Recognition of MerD by a helical minibinder

MerD is a helix-turn-helix transcriptional regulator from Pseudomonadota. The site addressed here comprised a helix bearing both leucines and charged residues, together with the neighboring strands and loops. All structures and binding effects described below were computed, and none was measured.

Target sequence: MNAYTVSRLAHDAGVSVHVVRDYLLRGLLRPAARTAGGYGVFDADALQRLCFVRAAFEAGVGLDVLTRLCRALDAPDAGEAAAWLAELRQLVERRQRALTGLEAQLTALRAEVARQEGALP

Starting binder, 94 residues: SSLEELENKLLEAIEELDENGKTHPEVIGFLFRMEFQLFDAAFEKNYNVSDEVMSKFYEFFSILDELEDGEYDKELAVKAVKTYVEILELLMSQ

Folding the sequences together gives this model.
């Protein structure tokens, strides 16, 4: 079994050590075990969690939503986690629709600007 | 006063590591144990941590980065211990 240190986890996820520490502090990430020396080590599930949280954050999901989801995933109540995952899916779908609408509006504005530039002397 | 006793014990531990010929990596390892104790303390608060405490955590992280990247600096290690105790004090007062 491969155990990740903080440095190795950050490297494999393509983030800085500061991101890993921040996620640990916020409860977005937890170690899989502690060494005899008392510091945490991480496993493949922790790497998946880190990559998931990073992707969601970069997609515009708020930290408060992600914190609550991670707490539910770490709790024994699987029903609560399922509810939060459904809510996150709804949020992602709403954002996709909003971005699609924004792209259409930007296309229309670019066309208007091009007509104005073409009409200039 | 019990946090003062903890601080003194931790400072004595750093002196013992230094005096017993312990290397810079072993002192840094000791400080990293304290870091994970702080993550445990945040967990005990359900990650309900004030902005003041967050600022002190970032200060602590910055000190550890300096020690990890630079030459051994006992005064910086002492500052790490004091920052650790300050974080514990703030968490206890929440």
């Amino acid at each position: 079994m491969n155990a990740y240190t903080v440095s190795r986890l950050a490297h494999d996820a393509g983030v800085s050590v500061h991101v890993v520490r921040d996620y640990l502090l916020r409860g977005l990430l937890r170690p899989a075990a502690r060494t005899a020396g008392g510091y945490g080590v991480f496993d493949a599930d922790a790497l998946q969690r880190l990559c998931f949280v990073r992707a969601a954050f970069e997609a515009g999901v708020g930290l408060d939503v992600l914190t609550r989801l991670c707490r539910a995933l770490d709790a024994p109540d699987a029903g609560e986690a399922a509810a939060w995952l459904a809510e996150l899916r709804q949020l992602v779908e709403r954002r996709q629709r909003a971005l699609t609408g924004l792209e259409a509006q930007l296309t229309a504005l670019r066309a208007e600007v091009a007509r104005q530039e073409g009409a200039l002397p | 006063s019990s946090l003062e006793e903890l601080e003194n014990k931790l400072l004595e531990a750093i002196e013992e590591l230094d005096e017993n010929g312990k290397t810079h990596p072993e002192v840094i390892g000791f400080l990293f144990r304290m870091e994970f104790q702080l993550f445990d303390a945040a967990f005990e608060k359900n990650y309900n941590v004030s902005d003041e405490v967050m600022s002190k955590f970032y200060e602590f992280f910055s000190i550890l980065d300096e020690l990890e990247d630079g030459e051994y600096d006992k005064e910086l290690a002492v500052k790490a211990v004091k920052t650790y105790v300050e974080i514990l004090e703030l968490l206890m007062s929440q």

At the outset, Phe36 on the binder's second helix lay among target Val6, Leu24, Arg34, Tyr39, Gly40 and Phe42. Binder Phe39, Tyr47, Met54, Phe57 and Phe61 surrounded target Leu25. Binder Glu35 and Asp65 formed salt bridges with target Arg21, as did binder Asp40 with target Arg34. Each mutant was compared with the parent sequence, meaning the best design up to that point.

1. Phe57Val, in the third helix, was predicted to impair binding and was not retained. Valine still touched target Leu25, but its short, branched side chain probably covered the leucine less fully than the ring had, and valine is also less suited to a helix.

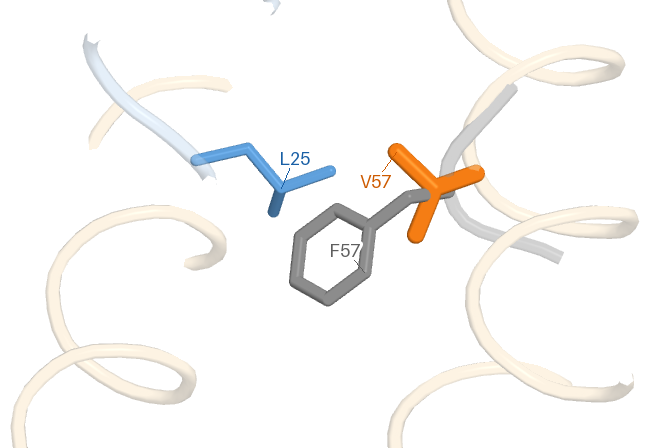
Phe57Val beside target Leu25, with the old side chain in gray, the new one in orange and the target in blue. Here and below, any dashes link polar atoms that lie close in one sampled model; only those that persist from model to model count as bonds in the text.

2. Phe39Leu, in the second helix, gave stronger predicted binding, and this mutant became the parent sequence. Leucine kept the contacts with target Leu24 and Leu25 but gave up the one with Arg21, while binder Tyr58 gained packing against target His18, Asp22 and Leu25. The smaller hydrophobic side chain may have let the adjacent helix settle closer.

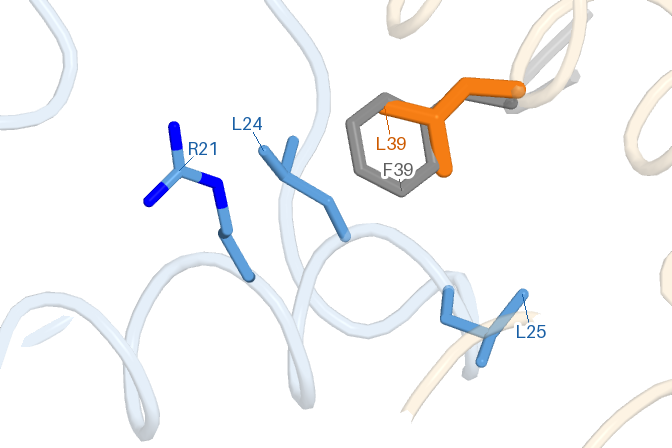
Phe39Leu with target Arg21, Leu24 and Leu25.

3. Phe36Tyr/Phe43Leu was strongly disfavored by the calculation, which found no reliable binding arrangement. In the parent sequence, Phe36 was enclosed by target Leu24, Pro31, Arg34, Tyr39, Gly40 and Phe42, and binder Phe43 rested on target Arg30. Burying a hydroxyl group in that pocket could have been costly, although the two replacements were not tested separately.

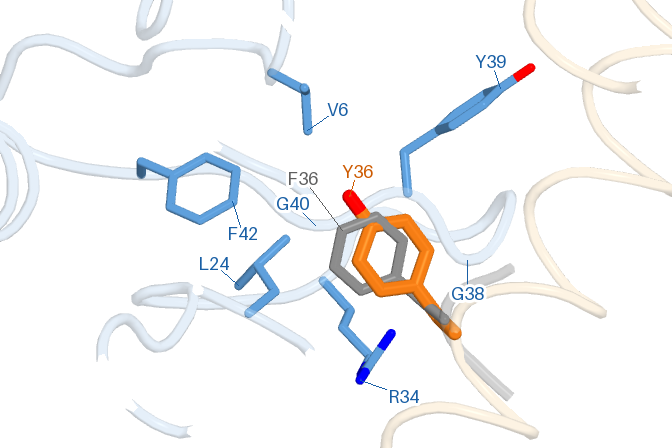
Phe36Tyr among target residues including Leu24, Arg34, Tyr39 and Phe42.

4. Lys22Ala/Arg33Lys was predicted to be tolerated, without gain, so the parent sequence stood. Binder position 22, in a loop, had no lasting contact in either form. Arg33 had donated a hydrogen bond to the backbone of target Gly37 and touched Gly38. Lysine lay against both glycines without that bond, which suggested that it was dispensable.

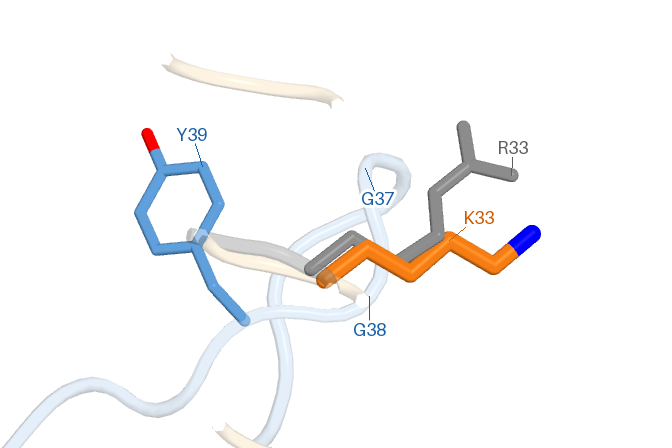
Arg33Lys near target Gly37, Gly38 and Tyr39.

5. For Arg33Asn/Phe43Asn the predicted effect was neutral, and neither replacement was kept. Asparagine at position 33 preserved the hydrogen bond to target Gly37, whereas at position 43 it lost the contact with target Arg30. The Phe43 ring thus appeared to contribute little, making Phe36Tyr the likelier source of the damage in mutant 3.

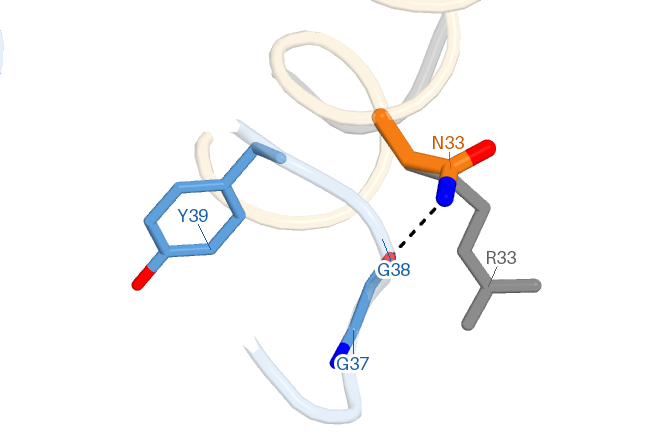
Arg33Asn near target Gly37, Gly38 and Tyr39.

6. With Glu68Lys, predicted binding was much weaker. This third-helix glutamate had formed a salt bridge with target Arg21, and lysine found no stable partner. Packing was also lost between binder Phe36, Phe61 and Leu64 and target Arg34, Leu25 and Arg21, respectively, despite new contacts at target Gly37 and Tyr39. A positive charge near the arginine plausibly shifted the whole interface.

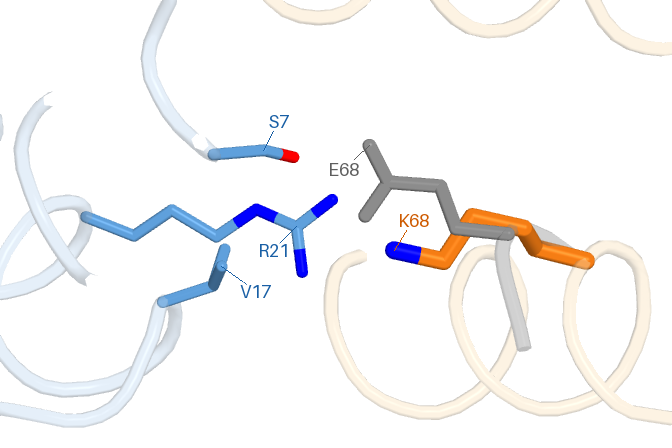
Glu68Lys with target Ser7, Val17 and Arg21.

7. Phe36Asp/Asp65Gln was predicted to be severely damaging, and the binder could no longer be placed with confidence. One replacement exchanged the pocket-filling ring for a small carboxylate, which is expensive to remove from water. The other took away a charge that had paired with target Arg21. Either or both could have been responsible.

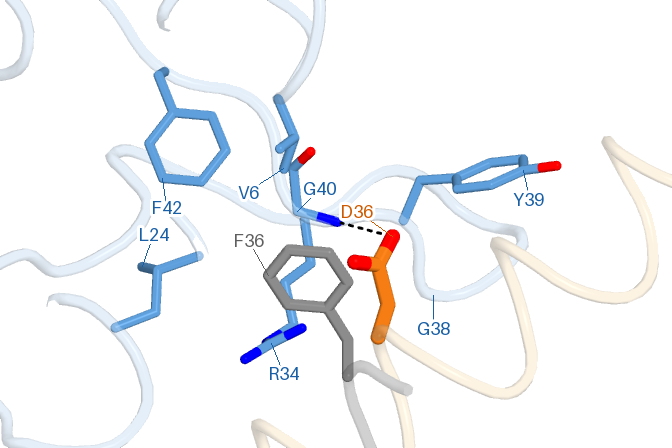
Phe36Asp among target residues including Val6, Leu24, Arg34 and Phe42.

8. Glu35Tyr/Leu64Trp left predicted binding essentially unchanged and was not adopted. Binder Tyr35 traded the salt bridge to target Arg21 for hydrogen bonds to the backbone of Arg21 and Leu25, while lying against Arg21 and Leu24. Binder Trp64 touched the same arginine, as leucine had. Gains elsewhere, at target Val6, Val17 and Tyr39, may have balanced losses at Gly38, Leu25 and Arg71.

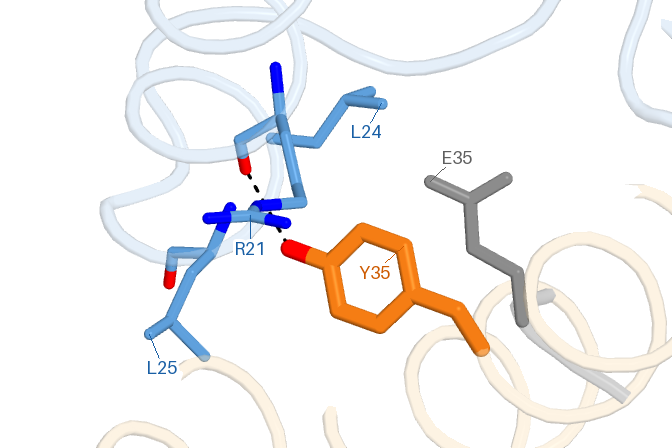
Glu35Tyr with target Arg21, Leu24 and Leu25.

9. Phe36Leu alone had a large negative predicted effect. No dependable complex was obtained, even though the side chain remained hydrophobic. This mutant isolated the importance of position 36: the pocket bounded by target Leu24, Pro31, Arg34, Tyr39, Gly40 and Phe42 apparently required the size and flat shape of a phenyl ring.

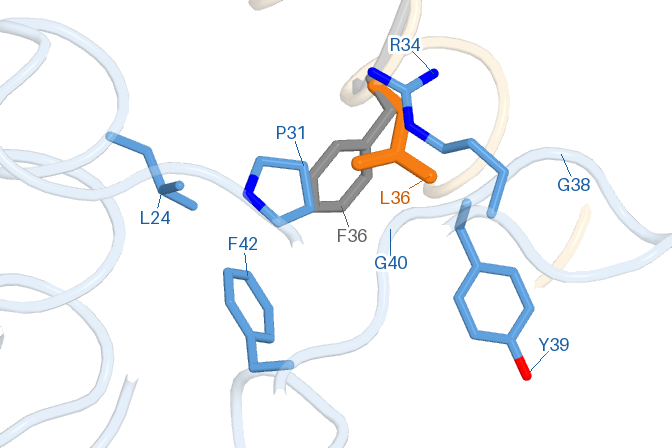
Phe36Leu, superimposed on the earlier design's pose, among target residues including Leu24, Pro31, Tyr39 and Phe42.

10. The calculation heavily disfavored Phe36Asp/Phe61Gly and gave no trustworthy model of its complex. Besides losing the ring in the pocket, the binder lost the one that had spanned target Arg21 and Leu25. Glycine may also have loosened the third helix, but its effect could not be separated from that of the aspartate.

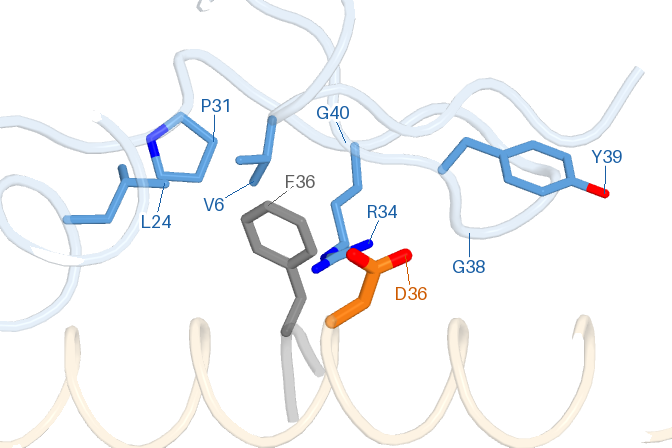
Phe36Asp among target residues including Leu24, Pro31, Arg34 and Tyr39.

11. Phe32Leu/Arg33Lys was predicted to improve binding, and both second-helix replacements entered the parent sequence. Leucine rested on target Tyr39 as phenylalanine had, and lysine kept the contact with target Gly38 without the hydrogen bond to Gly37. These contacts did not explain the gain. The neutral result of mutant 4 hinted at a role for Phe32Leu, but that replacement was never examined alone.

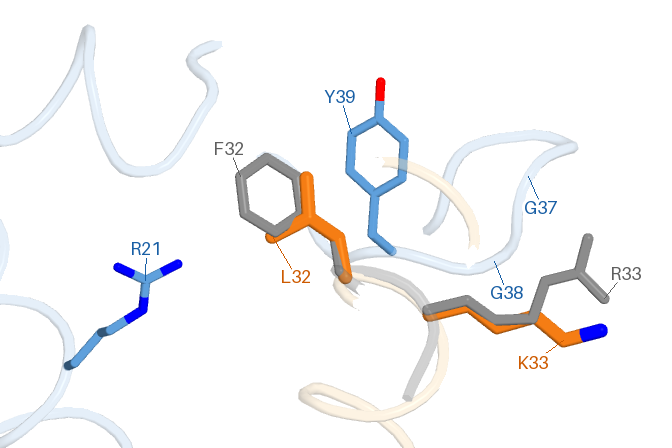
Phe32Leu and Arg33Lys with target Arg21, Gly37, Gly38 and Tyr39.

12. Leu64Tyr was predicted to impair binding greatly. Leucine had lain against target Arg21, which tyrosine only grazed. Binder Glu68 also lost its salt bridge to that arginine, and binder Lys33 and Tyr58 lost packing against target Gly38 and Asp22, respectively. Since tryptophan had been tolerated here in mutant 8, albeit in a different background, poor fit against the arginine seemed a better explanation than bulk alone.

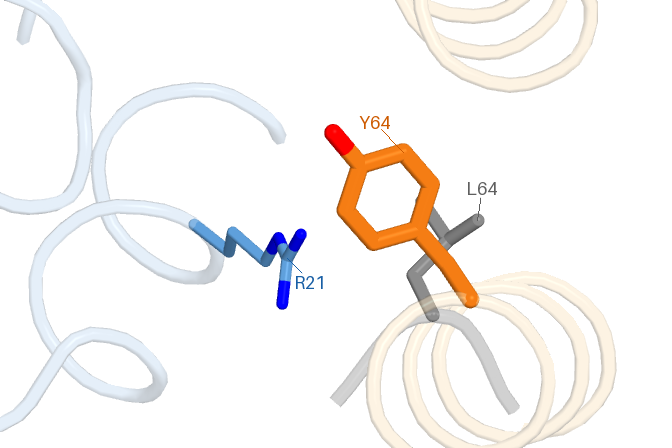
Leu64Tyr beside target Arg21.

13. The predicted effect of Ile28Tyr/Met54Arg was positive, and the pair was carried into the parent sequence. Tyrosine brushed target Arg21, where isoleucine had made no persistent contact. Arginine gave up methionine's packing against target Leu25 and Arg26 and brought a like charge close to the latter, normally a liability. Binder Glu68 meanwhile exchanged its salt bridge with target Arg21 for a hydrogen bond to target Ser7. The contacts offered no clear reason for the improvement, and neither replacement could be credited separately.

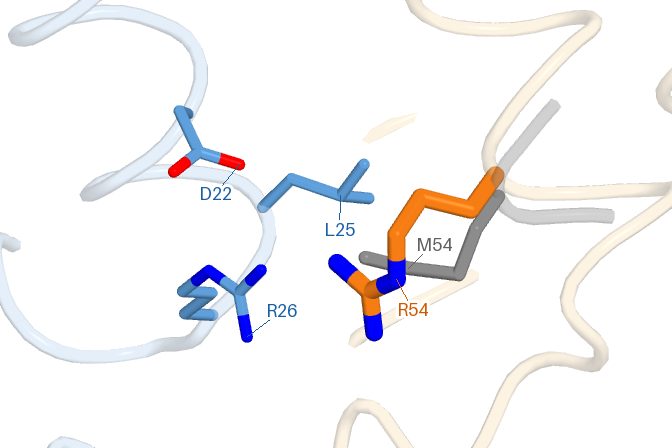
Met54Arg with target Asp22, Leu25 and Arg26.

14. Predicted binding was far weaker for Asp40Glu/Leu64Phe, and its position on the target was uncertain. Binder Asp40 had paired with target Arg34, and binder Leu64 had packed against target Arg21. The longer acid may have misaligned the salt bridge, or phenylalanine may have fitted as poorly as tyrosine in mutant 12.

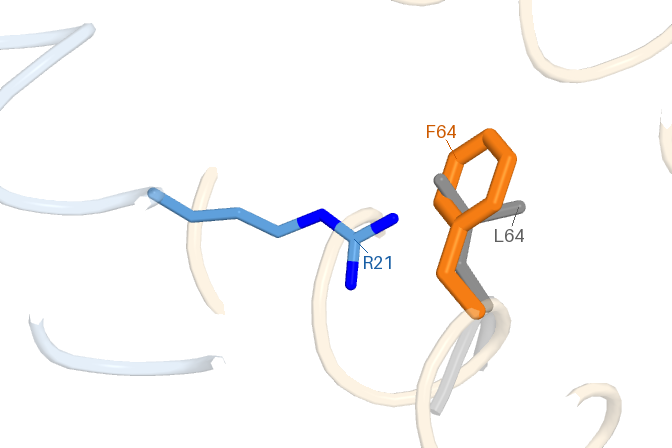
Leu64Phe, superimposed on the earlier design's pose, beside target Arg21.

15. Gln37Asp/Ser55Glu was predicted to be tolerated but did not displace the parent sequence. Neither original residue had engaged the target consistently, nor did the new glutamate. The aspartate formed a salt bridge with target Arg34, and binder Phe36 gained a backbone hydrogen bond to that arginine and a contact with target Val6. With binder Asp40 already serving the arginine, a second acid perhaps added little.

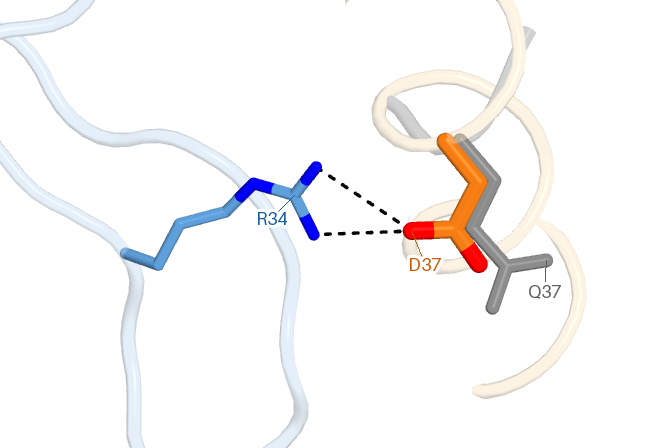
Gln37Asp beside target Arg34.

16. Ile14Val made no appreciable difference to predicted binding and was set aside. Neither side chain at this first-helix position held a contact with the target, consistent with the loss of one methyl group going unnoticed at the interface.

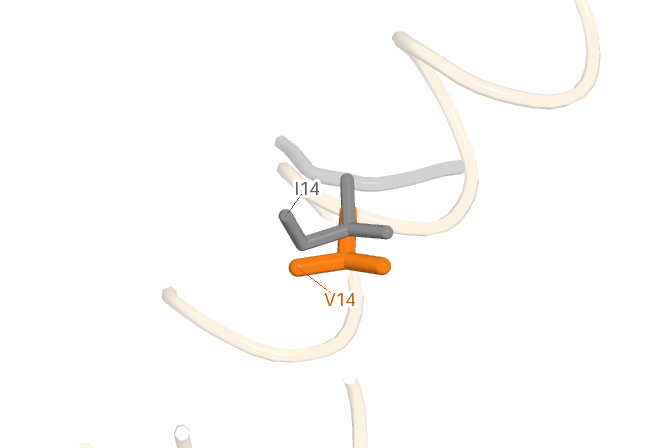
Ile14Val, with no target residue near enough to be drawn.

17. Gln37Asp/Asp51Pro was neither favored nor disfavored by the calculation, and the parent sequence was retained. Binder Asp37 again paired with target Arg34, and the backbone of binder Phe36 again bonded to it, while position 51 in the third helix remained out of steady contact. As in mutant 15, additional polar interactions brought no net predicted benefit.

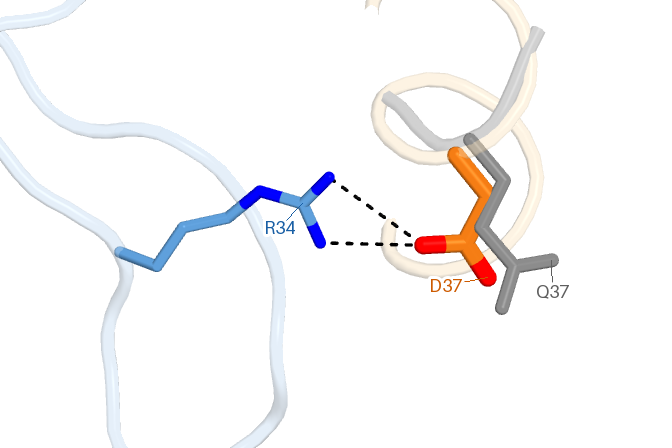
Gln37Asp with target Arg34.

The best design was mutant 13, which carried Ile28Tyr/Phe32Leu/Arg33Lys/Phe39Leu/Met54Arg. Its interface was modelled with confidence, and its predicted binding was much stronger than that of the starting binder.

Final sequence: SSLEELENKLLEAIEELDENGKTHPEVYGFLLKMEFQLLDAAFEKNYNVSDEVRSKFYEFFSILDELEDGEYDKELAVKAVKTYVEILELLMSQ

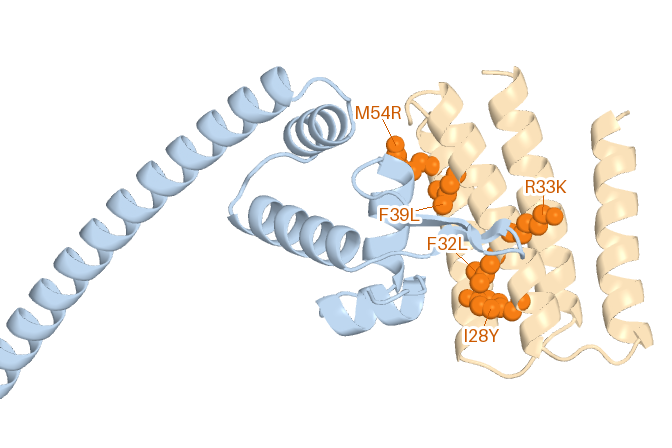
The final complex, with the target in pale blue, the binder in pale orange and the side chains that differ from the start as orange spheres.

Overall, the predictions favored a binder that engaged three features of MerD. The first was the pocket between target Leu24 and Tyr39, which called for phenylalanine at binder position 36. The second was the hydrophobic surface around target Leu25, covered by binder Leu39, Tyr47, Phe57 and Phe61, with Tyr58 hydrogen-bonded to target Asp22 nearby. Here leucine was preferred to phenylalanine at position 39, and phenylalanine to valine at 57. The third was a pair of target arginines: Arg21, met by binder Glu35, Asp65 and Leu64, and Arg34, met by binder Asp40. Around this core, the binder combinations Leu32 with Lys33 and Tyr28 with Arg54 were favored as pairs.

The calculations argued most clearly against replacing binder Phe36, even with leucine, and against lysine at position 68 or tyrosine at 64. The Asp40Glu/Leu64Phe combination was likewise strongly disfavored, whereas a further acid beside target Arg34 was tolerated without predicted gain.